# Mutating a nanobody against a tRNA methyltransferase homolog

Target, the tRNA (guanine(10)-N2)-methyltransferase homolog from Sauria, possibly a single domain: MALSKTGYRQYLLLLAQQNVEFRLPEIKSLLSLCDGRFSSSQELRLKSPFWILDLPSEEIARGLMKRTVCAKSIFELWGHGKSVEELHSSLKSYPIEKMAPYLQSNFTYKIIVYAFNKTLTQTEKIQRMDSLQFLPFKGRVDLKNPDHIFWFLEDHGINLGNSTEQPIGLYFGRWVSNLLH

Starting binder, a 124-residue nanobody (VHH): EVQLVESGGGLVRAGGSLRLSCAASLRISRFVIINLGWFRQDPGKEREFVAAINWQGDGTSYPDSVKGRFTISKDNARNAVYLQMNNLKPEDTAVYYCAVGLGDLDDRADWIYWGQGTQVTVSS

In silico complex, binder last:
């Protein structure tokens, strides 16, 4: 029985650095069981730990995290791009009615800044957070017990020691679940 | 970016008072917990914490060496923080630095922005 496309949303899967050779077989198998698929909005890079999935519900995303051994975290993806300009355009195109339930003034939140293959200073992390000022965050920050957690994620690639200063992928989304146990 | 400019230092006799000011000239992020504070340093020694205040709330913190004599305060509209120093002693002689820290006052304050410092000299 086919699932309705109107329920599908994009999710970002952050993969662990262990068991890299098992990523594709495991995730393919899990997707087939839940009518999920790899997103056509991004060419899948098998060596990248950042995989975008189309899943029919958040419940299914949480269920995937209970069964995986290759992934660390899953996020409801609100925007992505290969540059800051592309990320911001993607975020501005995302339906506001899907963001709004998590941005209300009665909720607390925090933003986590994560970079794959780069260590950011606190100043650099704050700069990434400040670049998101155009988003309608109405709540207050709570670093200890936030109601909602958002992640700004950067992919700096695998070419270690290269002097390139730009990431090859940028992502922003709402944290849903971690690998547990 | 954050710039911090201290003022109000100088020479004062023991028992006197000084008020230090610190202007924060740059945008402070709304996405983090922000603390402003004062540190001091004698030549050849490590910096010593003197006072801190939470920028968004009212929490303050002092070490025992200055508690009761020094008071930190803020003016959010002017982006300024102040240190009122009373009953000054010769051992209070130091360069005083304004600083901005991220996190809460108790366990995660990383002090990452610093001013140039202002000299306070207390003569006997």
């Amino acid at each position: 029985m086919a699932l309705s496309k109107t329920g599908y949303r994009q999710y970002l899967l952050l993969l662990a650095q262990q068991n890299v050779e098992f990523r594709l077989p495991e995730i393919k198998s899990l997707l087939s069981l839940c009518d999920g698929r790899f997103s056509s909005s991004q060419e899948l890079r098998l060596k990248s730990p950042f995989w975008i999935l189309d899943l029919p519900s958040e419940e299914i995303a949480r269920g995937l995290m209970k069964r995986t051994v290759c992934a660390k975290s899953i996020f409801e993806l609100w925007g992505h791009g290969k540059s800051v300009e592309e990320l911001h355009s993607s975020l501005k195109s995302y339906p506001i009615e899907k963001m709004a339930p998590y941005l209300q003034s009665n909720f607390t939140y925090k933003i986590i800044v994560y970079a794959f293959n780069k260590t950011l200073t606190q100043t650099e992390k704050i700069q990434r957070m400040d670049s998101l000022q155009f988003l309608p965050f109405k709540g207050r920050v709570d670093l200890k017990n936030p109601d909602h957690i958002f992640w700004f994620l950067e992919d700096h690639g695998i070419n270690l020691g290269n002097s390139t200063e730009q990431p090859i992928g940028l992502y922003f989304g709402r944290w849903v679940s971690n690998l547990l146990h | 970016e954050v710039q911090l400019v201290e003022s109000g230092g100088g020479l004062v006799r023991a028992g006197g008072s000084l008020r230090l000011s610190c202007a924060a000239s740059l945008r402070i992020s709304r996405f983090v917990i922000i603390n402003l504070g004062w540190f001091r340093q004698d030549p050849g020694k490590e910096r010593e914490f003197v006072a801190a205040i939470n920028w968004q709330g009212d929490g303050t913190s002092y070490p025992d060496s200055v508690k009761g004599r020094f008071t930190i305060s803020k003016d959010n509209a002017r982006n300024a923080v102040y240190l009122q120093m009373n009953n000054l002693k010769p051992e209070d002689t130091a360069v005083y630095y304004c600083a901005v820290g991220l996190g809460d006052l108790d366990d995660r304050a990383d002090w990452i922005y610093w001013g140039q410092g202002t000299q306070v000299t207390v003569s006997s």

The target site comprised helix residues Gln122, Thr123, Ile126, Met129, Asp130 and Leu132, strand residues Tyr109 and Ile111, and loop residues Gln133, Phe137 and Val141 through Lys144. Numbering ran sequentially along each chain, without an antibody scheme.

All structures and binding outcomes here came from computation, and none was measured. The starting nanobody could not be placed reliably on the target.

## Step 1: F31W

F31W enlarged the binder's Phe31 in CDR1, whose partners were as yet unknown. The variant scored below the start. Its placement was just as uncertain, so no contact could explain the drop.

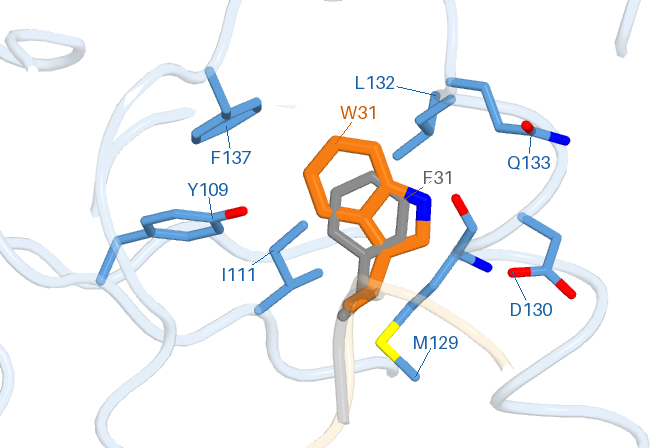
F31W near target Tyr109, Ile111 and Met129, with the old side chain gray, the new one orange and target residues blue. Dashes in these pictures mark polar contacts in a single prediction; some don't hold up in repeat predictions, and the text doesn't count them.

## Step 2: F31L and V32I

F31L replaced the ring with a branched chain, and V32I lengthened its CDR1 neighbor; neither original residue had known contacts. Together they were computed to be unfavorable. The binding mode stayed unresolved, and their effects could not be separated.

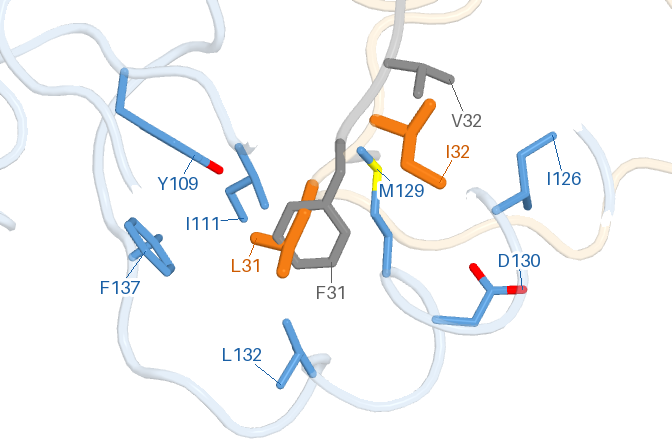
F31L and V32I near target Ile111, Ile126 and Met129.

## Step 3: S29G and D104Y

S29G removed a CDR1 side chain, while D104Y exchanged a CDR3 acid for an aromatic ring. The old residues' partners were unknown. This pair was expected to hurt binding, though no dependable complex emerged to show why.

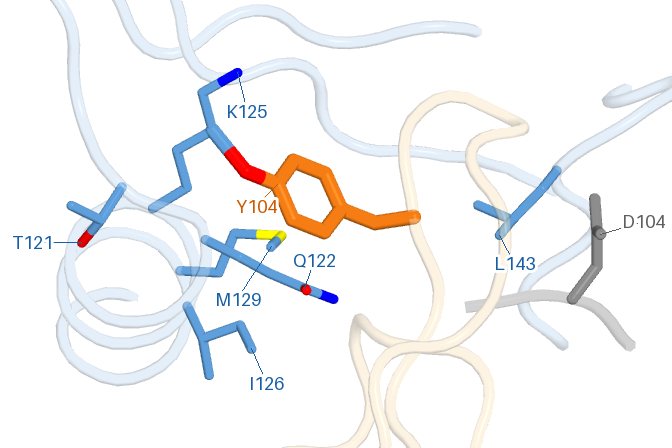
D104Y near target Gln122, Ile126 and Leu143, with the old binder laid onto the new pose.

## Step 4: F31G

F31G deleted the side chain of the binder's Phe31, still without assigned contacts. The result scored below the start and again had no trustworthy placement.

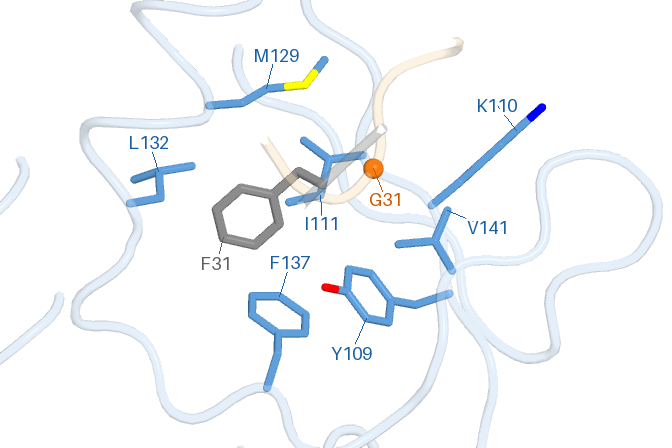
F31G near target Tyr109, Ile111 and Phe137.

## Step 5: F31S

F31S put a small polar residue in place of the same unplaced ring. It was computed to be unfavorable, with the pose still in doubt. The start remained the best design so far.

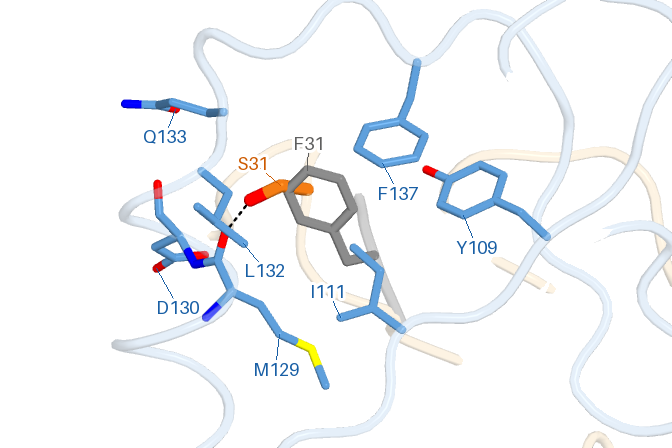
F31S near target Tyr109, Met129 and Gln133.

## Step 6: L102V

L102V shortened the binder's Leu102 in CDR3, which had no defined partner. The mutation scored above the start and was carried forward.

The nanobody now had a credible pose, with Val102 resting against target Gln122. A compact, beta-branched side chain may have helped CDR3 settle beside the helix.

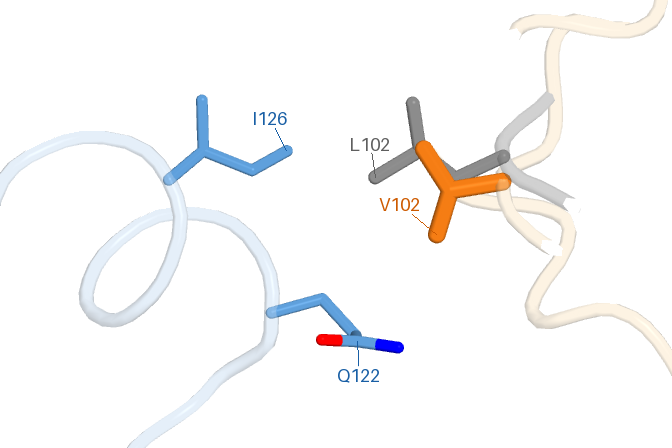
L102V near target Gln122 and Ile126.

## Step 7: R30Q and I112F

R30Q replaced the binder's Arg30 in CDR1, which hydrogen-bonded to the backbone of target Gln133 and Leu135. I112F replaced Ile112 in CDR3, which only grazed target Thr123. The pair was expected to help, and both mutations were kept.

Gln30 merely brushed target Tyr109, Gln133, Phe137 and Val141, while Phe112 lay against target Gln122 and Ile126. Covering that helix surface with a ring may have outweighed the lost hydrogen bonds, but neither mutation was tested alone.

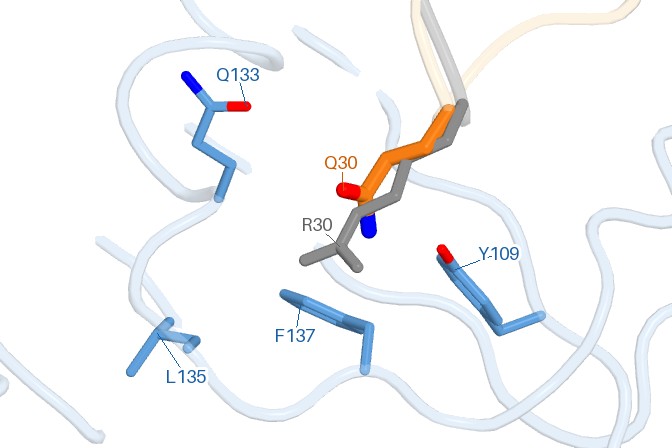
R30Q near target Tyr109, Gln133, Leu135 and Phe137.

## Step 8: D104Y

D104Y replaced the binder's Asp104, which at this stage formed a salt bridge with target Lys144. The variant scored below the best design so far and was dropped.

Tyr104 leaned on target Leu143, and the binder's Tyr113 gained a hydrogen bond to target Thr123, but Val102 left target Gln122. In this setting, the new contacts apparently did not repay the loss of that packing and the charge pair.

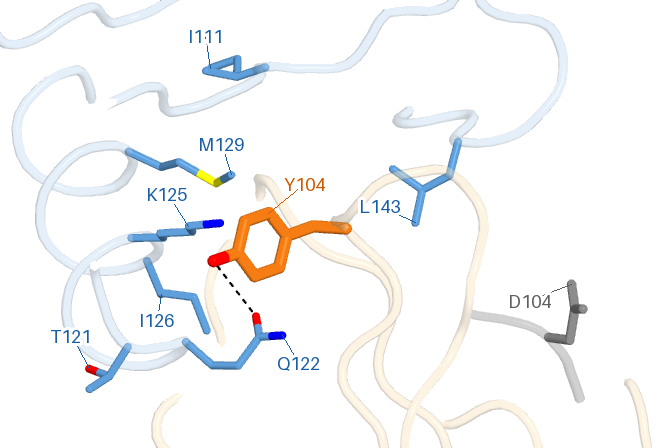
D104Y near target Gln122, Ile126 and Leu143, with the old binder laid onto the new pose.

## Step 9: I34Y and R108D

I34Y in CDR1 and R108D in CDR3 changed two binder residues that had no consistent target contact. The combination was computed to be favorable and became the best design so far.

Tyr34 lightly touched target Ile126, and Asp108 made no lasting contact. The binder's Asp104 now packed against target Lys144, while Val32 lost target Met129. These small shifts explained little. A more negative CDR3 might have suited the lysine, but credit could not be divided between the mutations.

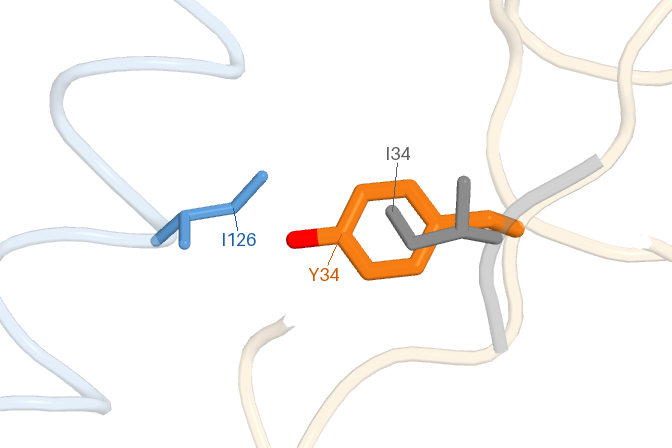
I34Y near target Ile126.

## Step 10: I33V and Y34D

I33V trimmed the binder's Ile33, which sat against target Val141 and Leu143. Y34D put an acid in place of Tyr34, which skimmed target Ile126. The pair scored far below the best design so far.

The binder could no longer be positioned reliably. Reduced hydrophobic cover, a charge near nonpolar surface, or both could have been responsible.

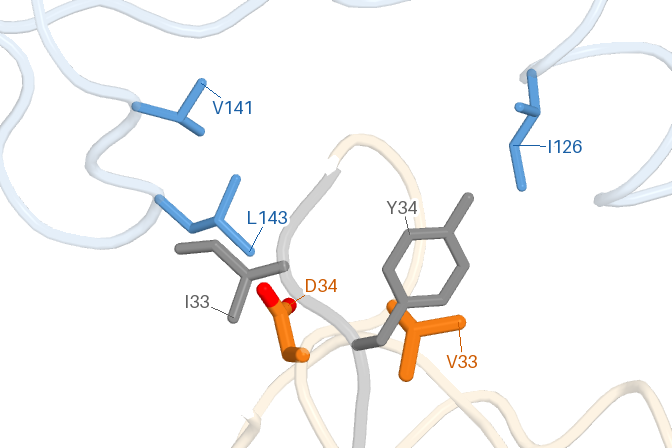
I33V and Y34D near target Ile126, Val141 and Leu143, with the variant laid onto the earlier pose.

## Step 11: G103P

G103P constrained CDR3 at Gly103, which had made faint contact with target Leu143. It was expected to hurt substantially and was discarded.

Pro103 met target Leu143 and formed a backbone hydrogen bond to target Gln122. The binder's Leu105 gained target Gln122 and Met129, and Asp106 formed a salt bridge with target Lys125. However, binder Phe31, Val102 and Asp104 lost their packing against target Leu132, Gln122 and Lys144, respectively. Proline probably forced a loop shape that fitted less well despite its new contacts.

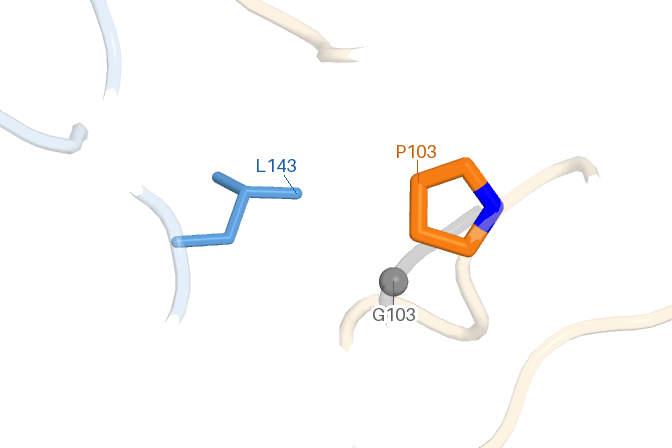
G103P near target Leu143.

## Step 12: F31W

F31W was applied to a Phe31 now nestled among target Tyr109, Ile111, Met129, Asp130, Leu132, Gln133 and Phe137. The mutation was computed to be strongly unfavorable.

No convincing pose survived. This largely hydrophobic pocket probably had room for a phenyl ring but not for the bulkier indole.

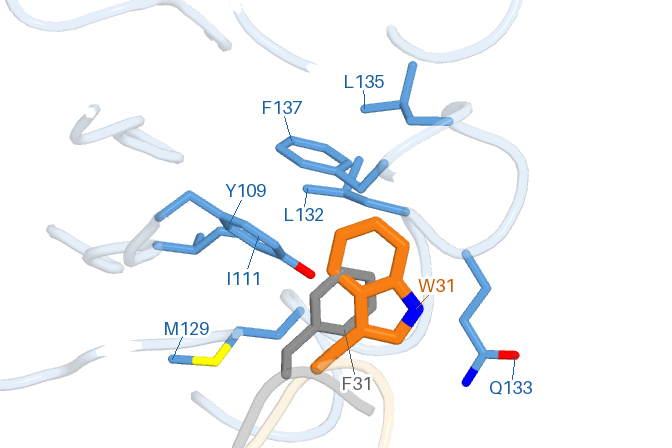
F31W near target Tyr109, Ile111, Met129 and Phe137.

## Step 13: D104Y

D104Y replaced the binder's Asp104, whose contact with target Lys144 was now packing rather than a salt bridge. The variant scored above the best design so far and took its place.

Tyr104 lay against target Leu143 and Lys144 and hydrogen-bonded to the Leu143 backbone, although the binder's Phe31 lost target Leu132. Tyrosine offered a ring for nonpolar surface as well as hydrogen bonding. Unlike step 8, the design already carried I34Y and R108D, and there was no salt bridge to sacrifice here, which may explain the reversal.

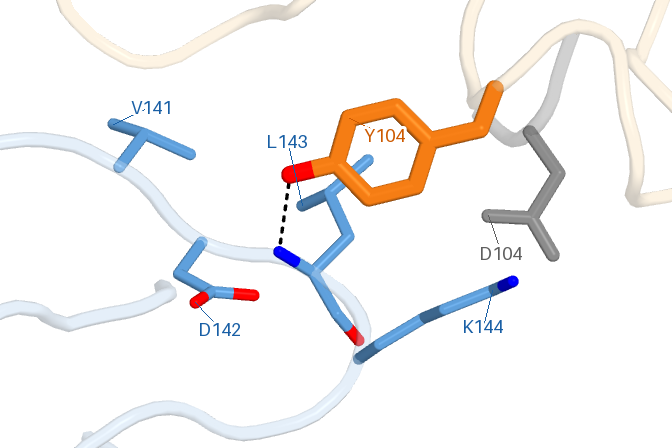
D104Y near target Val141, Asp142, Leu143 and Lys144.

## Step 14: Y104G

Y104G removed the binder's ring from target Leu143 and Lys144, where Tyr104 also made its hydrogen bond. This was expected to hurt binding greatly.

Gly104 had no persistent contact, and the binder's Asp106 lost a salt bridge with target Lys144. The tyrosine therefore seemed both to bind directly and to steady the neighboring loop.

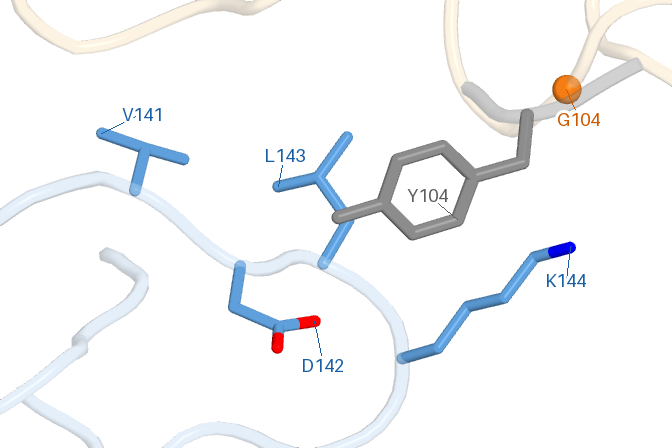
Y104G near target Val141, Asp142, Leu143 and Lys144.

## Step 15: D107N

D107N neutralized the binder's Asp107 in CDR3, a salt-bridge partner of target Lys144. It scored below the best design so far.

Asn107 did not engage the target, and Tyr104 lost its hydrogen bond to the backbone of target Leu143. Because the two side chains are similar in size, the missing charge was the likely cause.

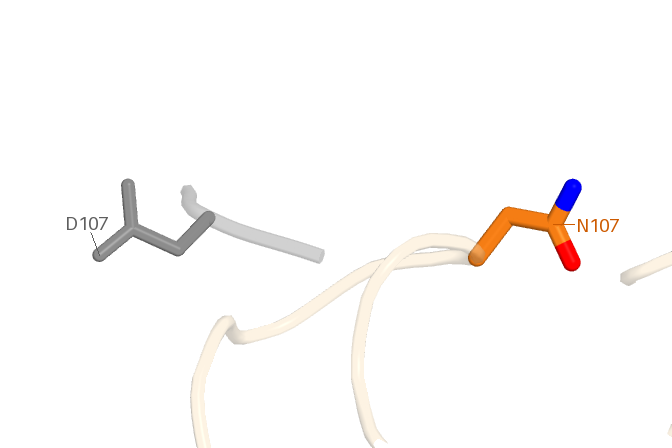
D107N, with the old binder laid onto the new pose and no target residue close enough to draw.

## Step 16: F31S

F31S shrank the binder's Phe31, which contacted target Tyr109, Ile111, Met129, Asp130, Gln133 and Phe137. The change was computed to be highly unfavorable.

The pose became uncertain. Serine presumably left the pocket unfilled, in keeping with the glycine and serine results in steps 4 and 5.

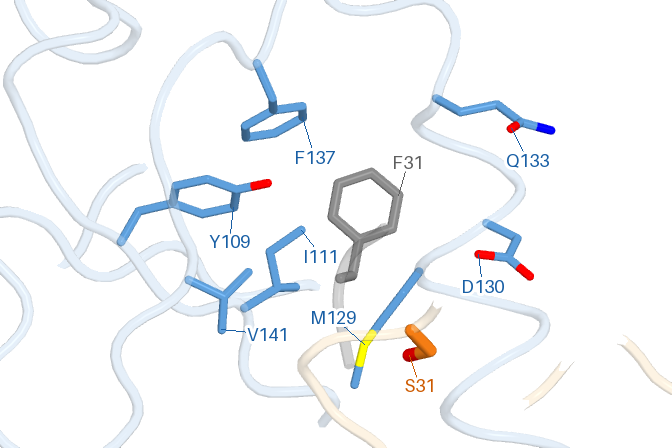
F31S near target Tyr109, Ile111, Met129 and Phe137, with the variant laid onto the earlier pose.

## Step 17: F31Y and V102Y

F31Y added a hydroxyl to the binder's ring in that same pocket, and V102Y enlarged Val102, which rested on target Gln122. Together they scored well below the best design so far.

Tyr31 kept the pocket contacts and hydrogen-bonded to the backbone of target Leu132. Tyr102 touched target Gln122 and Leu143, and Tyr104 gained a hydrogen bond to target Asp142. These additions did not explain the decline. Burying a hydroxyl or crowding CDR3 may have been costly, but neither mutation was isolated.

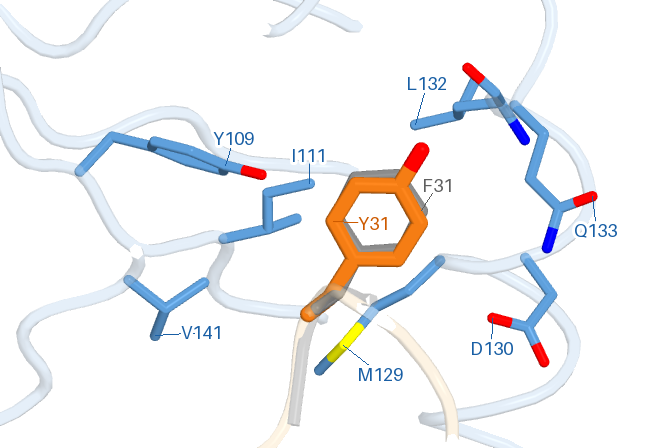
F31Y near target Tyr109, Ile111, Met129 and Leu132.

## Step 18: F31W

F31W, now alongside Tyr104, replaced the binder's Phe31 between target Tyr109, Ile111, Met129, Asp130, Gln133 and Phe137. A large loss in predicted binding followed: the mutation was expected to hurt badly.

Reliable placement vanished, as in step 12, again suggesting that tryptophan was too large.

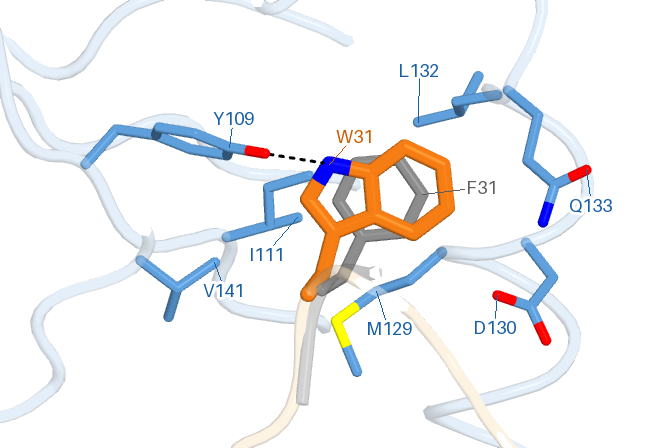
F31W near target Tyr109, Ile111, Met129 and Gln133.

## The best design

The overall best came from step 13 and carried R30Q, I34Y, L102V, D104Y, R108D and I112F. It scored far above the start, and its interface was predicted with confidence.

Final sequence: EVQLVESGGGLVRAGGSLRLSCAASLRISQFVIYNLGWFRQDPGKEREFVAAINWQGDGTSYPDSVKGRFTISKDNARNAVYLQMNNLKPEDTAVYYCAVGVGYLDDDADWFYWGQGTQVTVSS

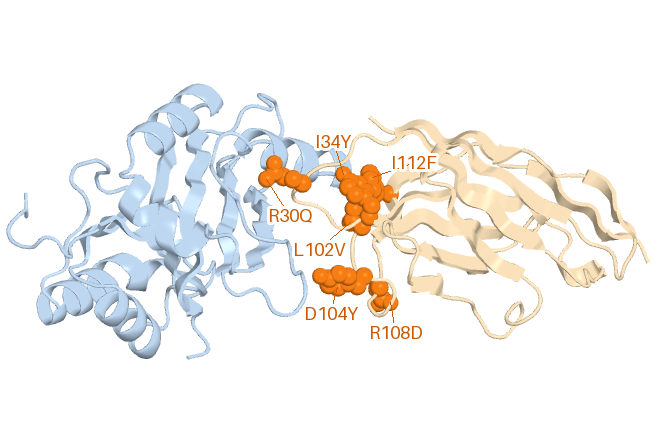
The final complex, with the target pale blue, the binder pale orange and side chains that differ from the start as orange spheres.

## What this target wants

In CDR1, the predictions favored phenylalanine at binder position 31, filling the pocket around target Tyr109, Ile111, Met129 and Phe137. Aliphatic Val32 and Ile33 covered target Ile126 and the Val141/Leu143 patch, respectively, and Ser29 hydrogen-bonded to target Asp130. Those three residues were never changed individually.

In CDR3, they favored compact Val102 against target Gln122 and, as part of a double mutation, aromatic Phe112 over target Gln122 and Ile126. Tyr104 suited target Leu143 and Lys144, but only in the design carrying Tyr34 and Asp108. Acidic Asp106 and Asp107 paired with that lysine.

The predictions argued against tryptophan or small residues at binder position 31, proline at 103, glycine at 104 and loss of charge at 107. They also disfavored the pairs F31L/V32I, S29G/D104Y, I33V/Y34D and F31Y/V102Y. Preserving the modelled fit of both loops appeared to matter more than adding contacts.